Biochemist: How does a small binder grip a surface made largely of strands, where exposed backbone needs hydrogen-bond partners and greasy side chains lie beside charged ones? That is the problem posed by this Tat pathway signal protein from Caulobacterales.

The target sequence is: MTSRRSLLILAAALAAAPPLARAEEQKKKGGGLTYLQLQTLSATVLRGDGRRGVMTVEVGVDIPNNGLRARAQISQPRLRAAYVQALQTYASGLGPGAPPDADYISRMLQTETDHVLGGPGGKLLLGTILIN

The starting minibinder is: QKKLSLGEFIFLHLLQRPDADPSDYFGSIEEAEEALKEAIENFPELREKLEKKFEEIKKKLEQ

The predicted pose of the binder on its target:
């Protein structure tokens, strides 16, 4: 019935002034208050003709917890370094002209996110993947 | 590099993850509809794909 809304309404009875209600309002507006967009990642690949190409991957991390998000902002260089290393390792194993596997890349980068943040709490989002 | 909103990122993500459950990302159809509008504004060339994905999301959330 109102599983998430029930939690809001009846947990909002517990939250006569709840931070949960405020956080959900921000999510409803689609705001960027809970997420970080990182610089586009790049890695070298082989194209189908055997020439070198560049894979670019847009990434963001949604981190609803304010404290964890603040720490993630400070740790952005660590996040970026982990992502670039993982992506280059993945790209080095691709055959010439092979299409990138977005599902695998998402899982791989989620693992790196959890490692750098010291646990779950950040949800990795993929934007555009291109090979040039 | 263009800044994307959370909703736009979620749509781009879901376009690439056909097996992902939209209810893990959107709490309501209204939320998804707002994200769709933002995504179309910034990626008008993807409008058809975005609208098709939104219809899939709407069907899943109506259950």
């Amino acid at each position: 019935m109102t599983s998430r809304r029930s939690l809001l309404i009846l947990a909002a009875a517990l939250a006569a002034a709840p931070p949960l209600a405020r956080a959900e309002e921000q999510k409803k507006k689609g705001g960027g208050l809970t997420y970080l967009q990182l610089q586009t990642l790049s890695a070298t690949v082989l194209r189908g003709d055997g020439r070198r190409g560049v894979m670019t991957v847009e990434v963001g991390v949604d981190i609803p917890n304010n404290g964890l998000r603040a720490r993630a902002q400070i740790s952005q260089p660590r996040l970026r370094a982990a992502y670039v290393q993982a992506l280059q390792t993945y790209a080095s194993g691709l055959g010439p002209g092979a299409p990138p596997d977005a599902d695998y890349i998402s899982r791989m980068l989620q693992t790196e996110t959890d490692h750098v943040l010291g646990g779950p709490g950040g949800k990795l989002l993929l934007g555009t993947i291109l090979i040039n | 590099q263009k800044k994307l909103s959370l909703g736009e990122f979620i749509f781009l993500h879901l376009l690439q993850r056909p097996d992902a459950d939209p209810s893990d990302y959107f709490g309501s159809i209204e939320e998804a509809e707002e994200a769709l509008k933002e995504a179309i504004e910034n990626f008008p060339e993807l409008r058809e794909k975005l609208e098709k994905k939104f219809e899939e999301i709407k069907k899943k959330l109506e259950q």

Structural biologist: Every structure and binding effect we discuss is computed, and none is measured. The binder's opening loop runs along the target's Y35 to T40, and its first helix lies across target L125 to G127. Each trial alters the working design, the best so far.

Biochemist: Suppose H13Y were present, in that first helix. Would the binder become poorer?

Structural biologist: Yes, far poorer, by prediction. H13 rests against target L125 and hydrogen-bonds to the backbone of L126. With tyrosine, no reliable pose emerges. The larger ring may not fit so close to the strand.

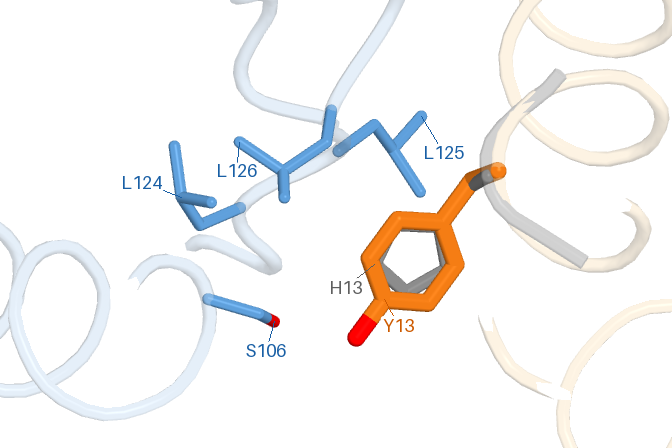
H13Y overlaid on the earlier pose near target L125 and L126, with the old side chain gray, the new one orange and target residues blue. Here and below, any dashes link polar atoms that lie close in one sampled model; the text goes by what most predictions agree on, which may be fewer bonds.

Biochemist: Do L6M and L12F together sacrifice binding strength?

Structural biologist: Yes, predicted strength falls. In the first helix, L6 touches target Y35 and D62, while L12 covers G127. The variant has no trustworthy placement. Both replacements remain hydrophobic, so shape may matter, but either could be responsible.

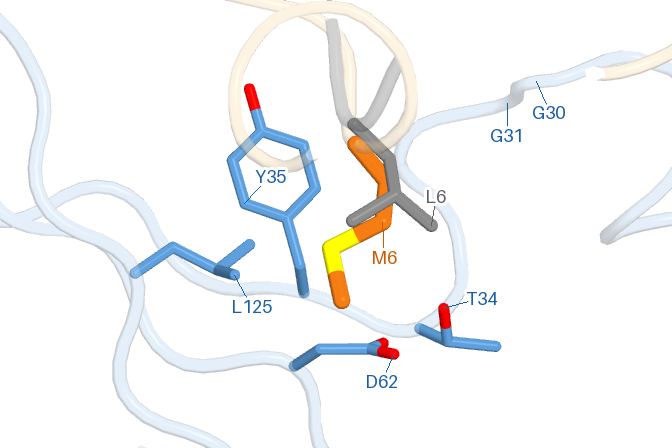
L6M overlaid on the earlier pose, beside target Y35 and D62.

Biochemist: Are L4R and R17I expected to increase affinity?

Structural biologist: Yes, a large increase is expected, and both enter the working design. Loop residue L4 offers only backbone hydrogen bonds, to target Y35 and Q37. In a shifted pose, arginine keeps the Q37 bond, forms a salt bridge with E58 and hydrogen-bonds to T128. Just past the first helix, I17 trades arginine's salt bridge to target D103 and bond to S106 for packing against A102 and D103. Either mutation, or both, could supply the gain.

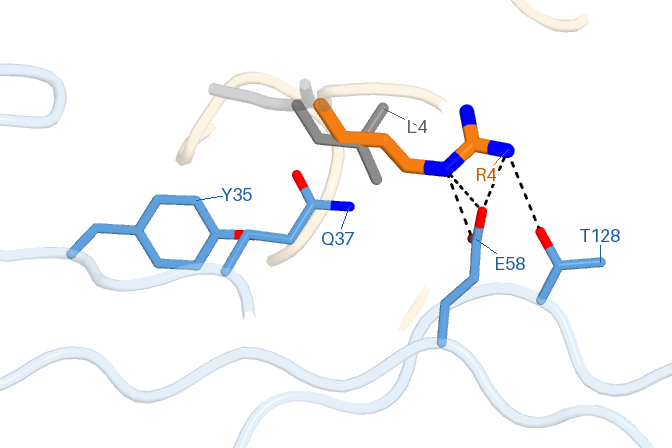
L4R with target Y35, Q37, E58 and T128.

Biochemist: I'm tempted to drop L6E with H13I from the panel. Would I miss a better binder?

Structural biologist: No, predicted binding declines sharply. L6 lies against target G31, Y35 and D62, H13 engages L125 and L126, and the variant finds no convincing pose. An acid near D62 could be repelled, and isoleucine has no polar side-chain atoms to offer the strand.

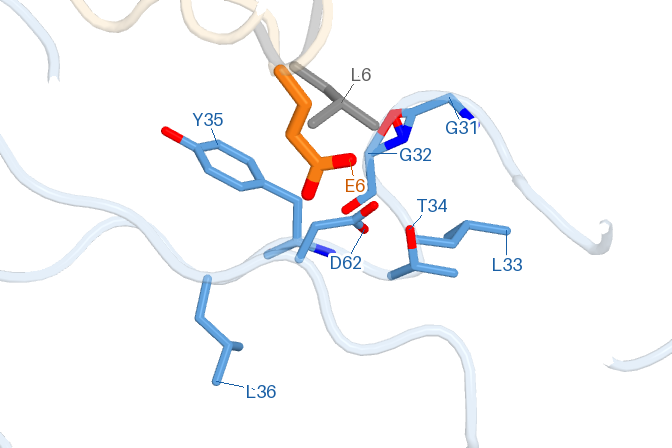
L6E overlaid on the earlier pose, near target G31, Y35 and D62.

Biochemist: Suppose F9Q were present. Would that make a poorer binder?

Structural biologist: Yes, a far poorer one is predicted. From the first helix, F9 reaches target Y35, Q37, E58 to G60 and L125 to G127. Glutamine yields no dependable pose here, perhaps because this version of the binder relies on that broad aromatic contact.

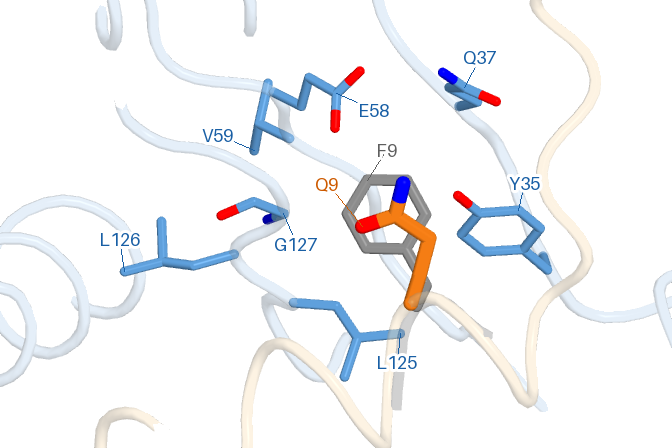
F9Q overlaid on the earlier pose, among target Y35, E58, L125 and G127.

Biochemist: Does Q16N sacrifice strength?

Structural biologist: No, predicted strength improves, so N16 joins the working design. At the end of the first helix, Q16 hydrogen-bonds to the backbone of target L126 and G127. Asparagine keeps those bonds and also nestles against A102. The shorter amide seems to fit more snugly.

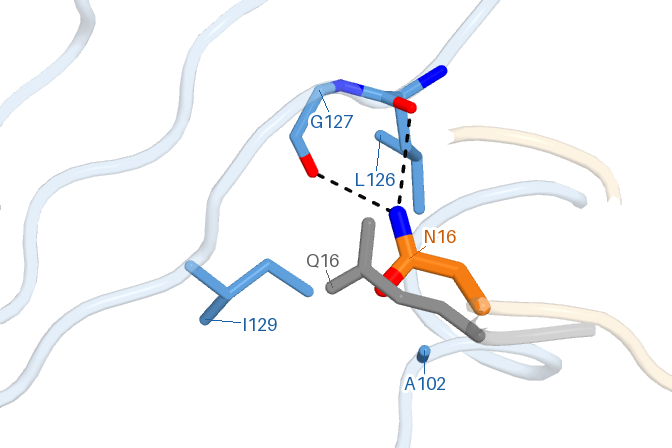
Q16N with the old binder overlaid on the new pose, near target A102, L126 and G127.

Biochemist: Is L6E with E30Y expected to raise affinity?

Structural biologist: No, a large decrease is expected. The pose moves, and E6 still touches target Y35 but puts its negative charge near D62, where leucine packs. Binder position 30, in the second helix, has no lasting target contact either way. Repulsion is therefore the likelier cause, though it isn't isolated.

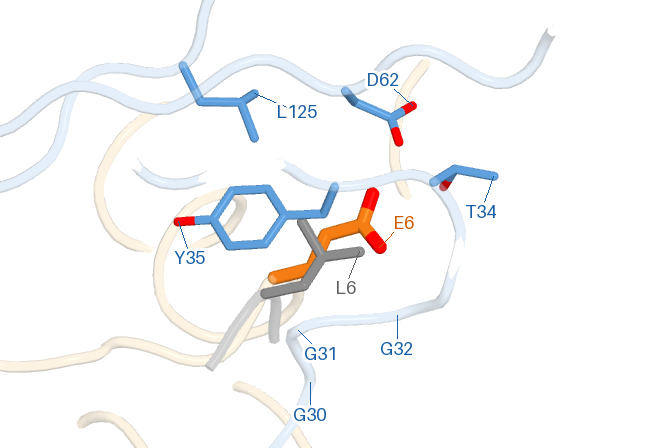
L6E beside target Y35 and D62.

Biochemist: Would leaving out R4L with N16Q mean missing a better binder?

Structural biologist: No, modelled binding drops steeply. Position 4 loses its salt bridge to target E58 and its bonds to Y35 and Q37, and its backbone meets Q85 in a changed pose. Q16 has no stable contact, and binder I10, I17 and D24 also lose interactions. Undoing both earlier mutations appears to unseat the binder.

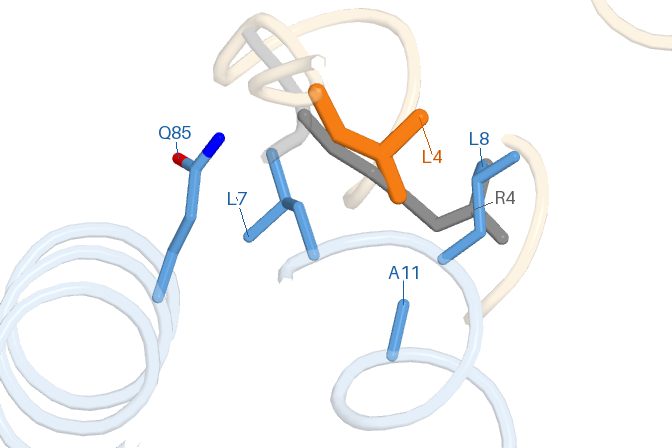
R4L with the old binder overlaid on the new pose, near target L7, L8, A11 and Q85.

Biochemist: Suppose Y25F were present, in the loop after the first helix. Would binding be poorer?

Structural biologist: Yes, it is predicted to be poorer. Both rings lie against target K123 and L125. Elsewhere, binder R4 loses its bond to Y35, and I17 loses touch with A102. The hydroxyl seems useful, but the local contacts don't show why.

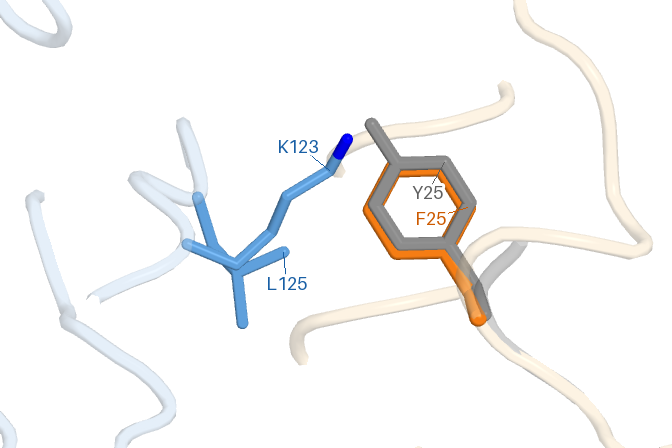
Y25F beside target K123 and L125.

Biochemist: Do K3R and E38K sacrifice strength?

Structural biologist: Yes, computed strength declines. Either side chain at loop position 3 only grazes target Q37, and binder position 38, in the second helix, makes no persistent contact before or after. The contacts leave this loss unexplained.

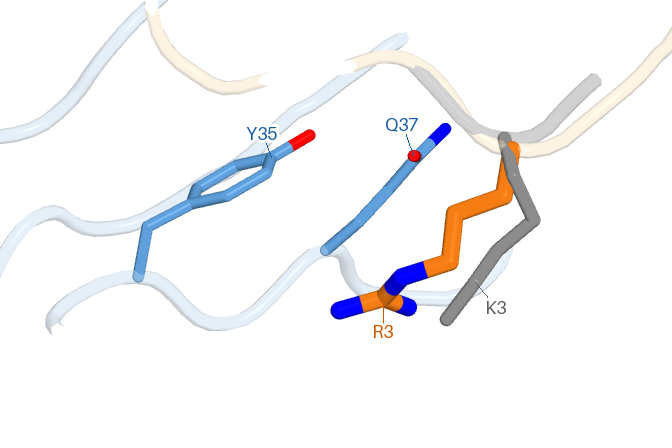
K3R near target Y35 and Q37.

Biochemist: Should we expect higher affinity from Q1L with E31Y?

Structural biologist: No, expect much lower affinity. Binder Q1 hydrogen-bonds to the backbone of target L38 and T40 and leans on Q39. Leucine holds none of this, and the pose shifts. In the second helix, Y31 touches target G30 where glutamate had no regular partner. Losing the terminal polar anchor plausibly outweighs that contact.

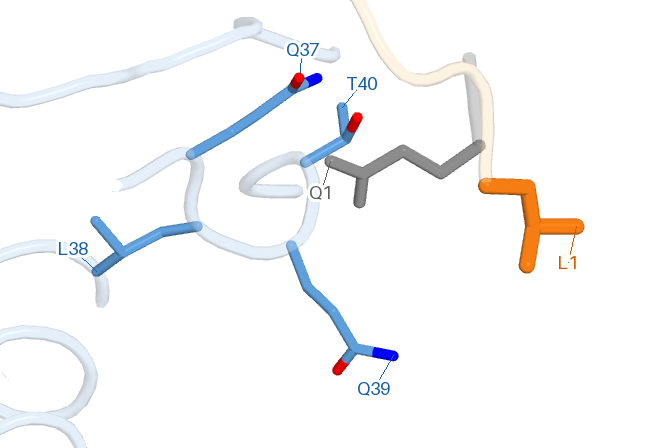
Q1L beside target L38, Q39 and T40.

Biochemist: I'm tempted to drop L6Q with I10L. Would I miss an improvement?

Structural biologist: No, predicted binding is much weaker. Q6 keeps target Y35, adds G31 and hydrogen-bonds to D62 instead of packing against it. Further along the helix, L10 touches target L125 as isoleucine does, but binder D24 loses its backbone bond to K123. A new hydrogen bond may not repay the cost of stripping water from an amide.

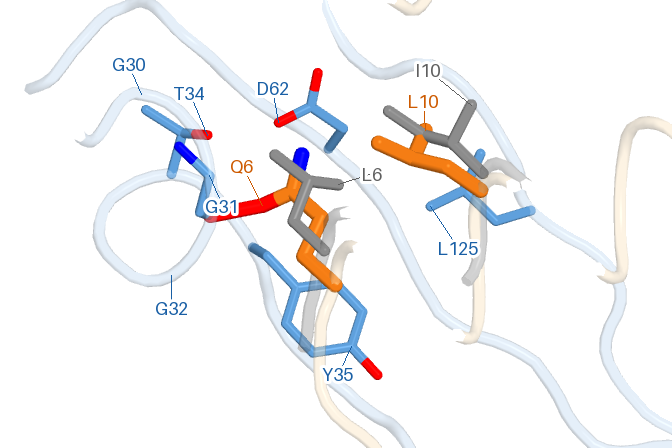
L6Q and I10L with target G31, Y35, D62 and L125.

Biochemist: Suppose H13Y were present in the current working design. Would it bind more poorly?

Structural biologist: Yes, far more poorly in the prediction. Tyrosine contacts target K123, L125 and L126 and hydrogen-bonds to K123, but histidine's bonds to the L126 backbone vanish. As the pose moves, binder L6 gains G30 but loses D62, I10 leaves L125 and L12 leaves G127. The bulkier ring seems to lever the helix out of place.

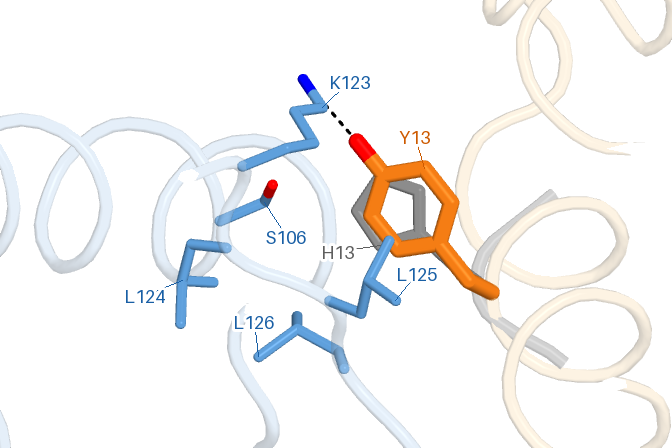
H13Y with target K123, L125 and L126.

Biochemist: Do R4K and L12H sacrifice strength?

Structural biologist: Yes, a great deal of predicted strength. K4 retains the salt bridge to target E58 and the backbone bonds to Y35 and Q37, and H12 still covers G127. Those contacts don't explain the loss. Arginine's broader charged group or leucine's nonpolar surface might matter.

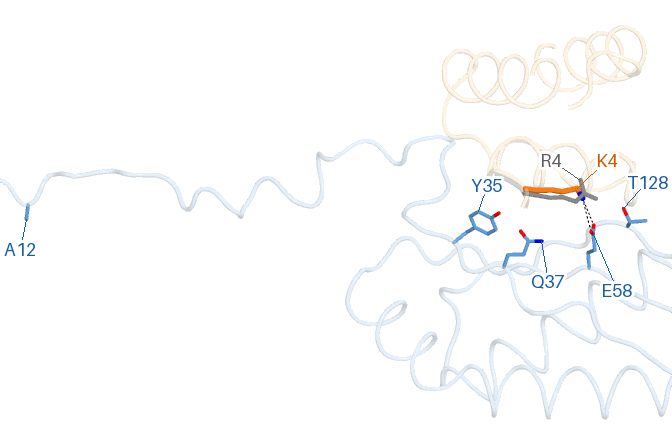
R4K with target Y35, Q37 and E58.

Biochemist: Is K3D with H13T expected to increase affinity?

Structural biologist: No, a large decrease is expected. D3 merely brushes target Q37, as lysine does, and T13 keeps histidine's contacts with L125 and L126. Yet the binder repositions: I10 leaves L125, and I17 exchanges A102 and D103 for S106. New contacts from binder N16 to L126 and D24 to K123 apparently don't compensate. The smaller residue or the reversed charge could be responsible.

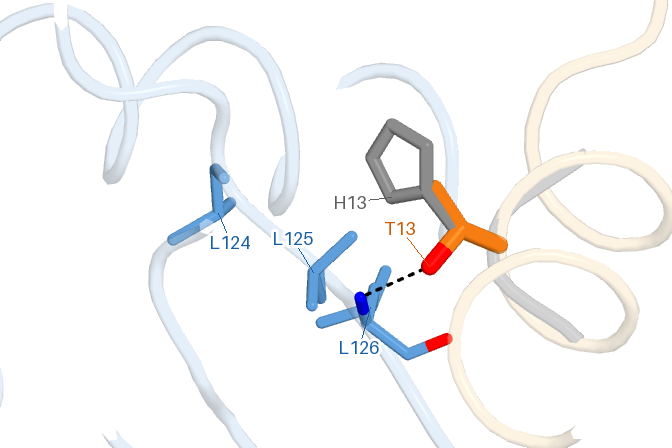
H13T with the old binder overlaid on the new pose, beside target L124, L125 and L126.

Biochemist: Would dropping K2H with E45F mean missing a better binder?

Structural biologist: No, it is predicted to bind about the same, and the working design stays. Position 2 bonds to target Q37 through its backbone, which histidine can do too. Binder loop position 45 has no sustained contact with either side chain. Binder I17 loses A102, at little apparent cost.

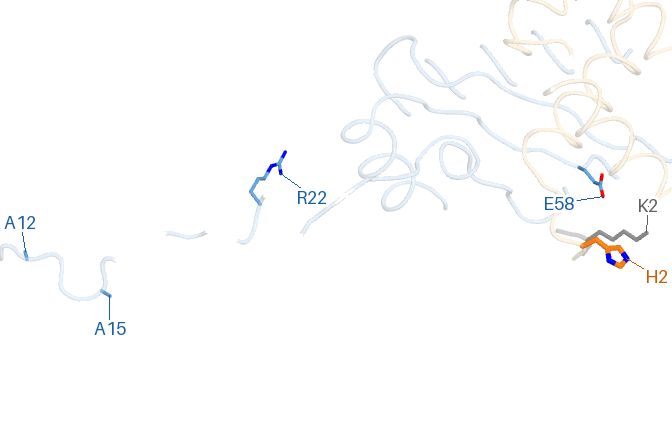
K2H with target A12, A15, R22 and E58.

Biochemist: Suppose F9Q and D19S were both present. Would the binder become poorer?

Structural biologist: No, a better one is predicted, and both are carried forward. Q9 gives up much of phenylalanine's reach but still packs against target Y35 and L125, now hydrogen-bonding to Y35 and the L125 backbone. Loop residue S19 just reaches target D103, where aspartate had no steady contact. Binder R4 loses its bond to Y35, and N16 its bond to L126.

Biochemist: Why does that differ from the earlier F9Q trial?

Structural biologist: Both N16 and S19 are new since then. Removing an acid near target D103 may help, or asparagine may steady the helix enough for Q9 to find partners. We can't credit glutamine alone.

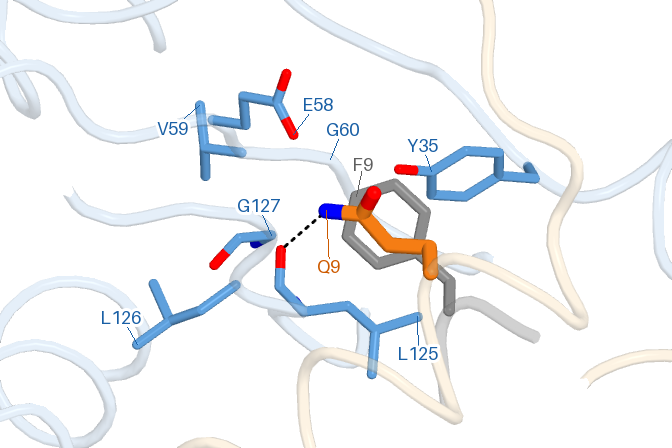
F9Q among target Y35, E58, L125 and G127.

Biochemist: Do Q1M and L12K sacrifice strength?

Structural biologist: Yes, predicted strength falls sharply. M1 loses glutamine's hold on target L38 to T40. K12 still covers G127 and adds a salt bridge to E58 and a bond to T128. However, the pose shifts, binder Q9 loses its bond to L125, and F43 leaves T128. Binder N16 regains L126 and E34 meets target K29, but the lost anchoring seems to count for more.

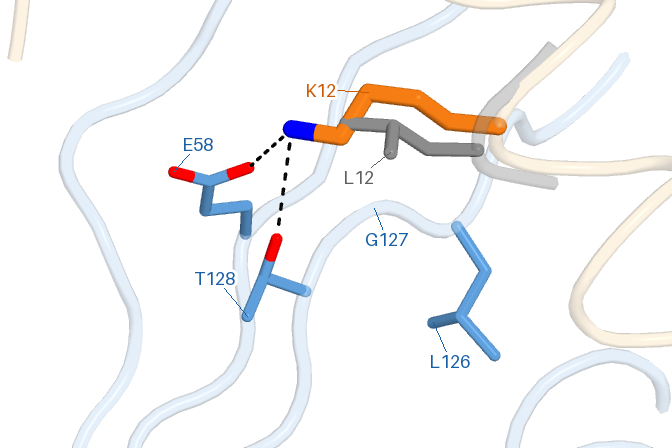
L12K with target E58, G127 and T128.

Biochemist: Which design comes out best overall?

Structural biologist: The one carrying L4R, F9Q, Q16N, R17I and D19S, with a confidently modelled interface and far better predicted binding than the start.

Its sequence is: QKKRSLGEQIFLHLLNIPSADPSDYFGSIEEAEEALKEAIENFPELREKLEKKFEEIKKKLEQ

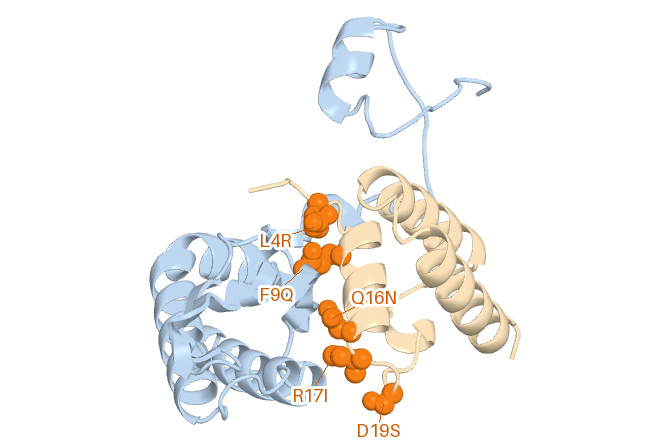
The final complex, with the target pale blue, the binder pale orange and side chains that differ from the start as orange spheres.

Biochemist: So what does this target want from a binder?

Structural biologist: The predictions favor polar anchors around close nonpolar packing. In the binder's opening loop, that means glutamine at 1 for the target's L38 to T40 backbone and arginine at 4 for E58, while position 2 works through its backbone. Along the helix, they favor leucines at 6 and 12, isoleucine at 10, histidine at 13 and a short amide at 16 against the target strand. Position 9 can use an aromatic ring, or glutamine when N16 and S19 accompany it. Beyond the helix, I17 covers target A102 and D103, and Y25 covers K123 and L125.

They disfavor tyrosine at 13, phenylalanine at 25, an acid facing target D62 and a greasy residue at 1. Many of these preferences come from paired mutations and remain tentative, but extra hydrogen bonds or salt bridges are a poor bargain when the rest of the interface loses its grip.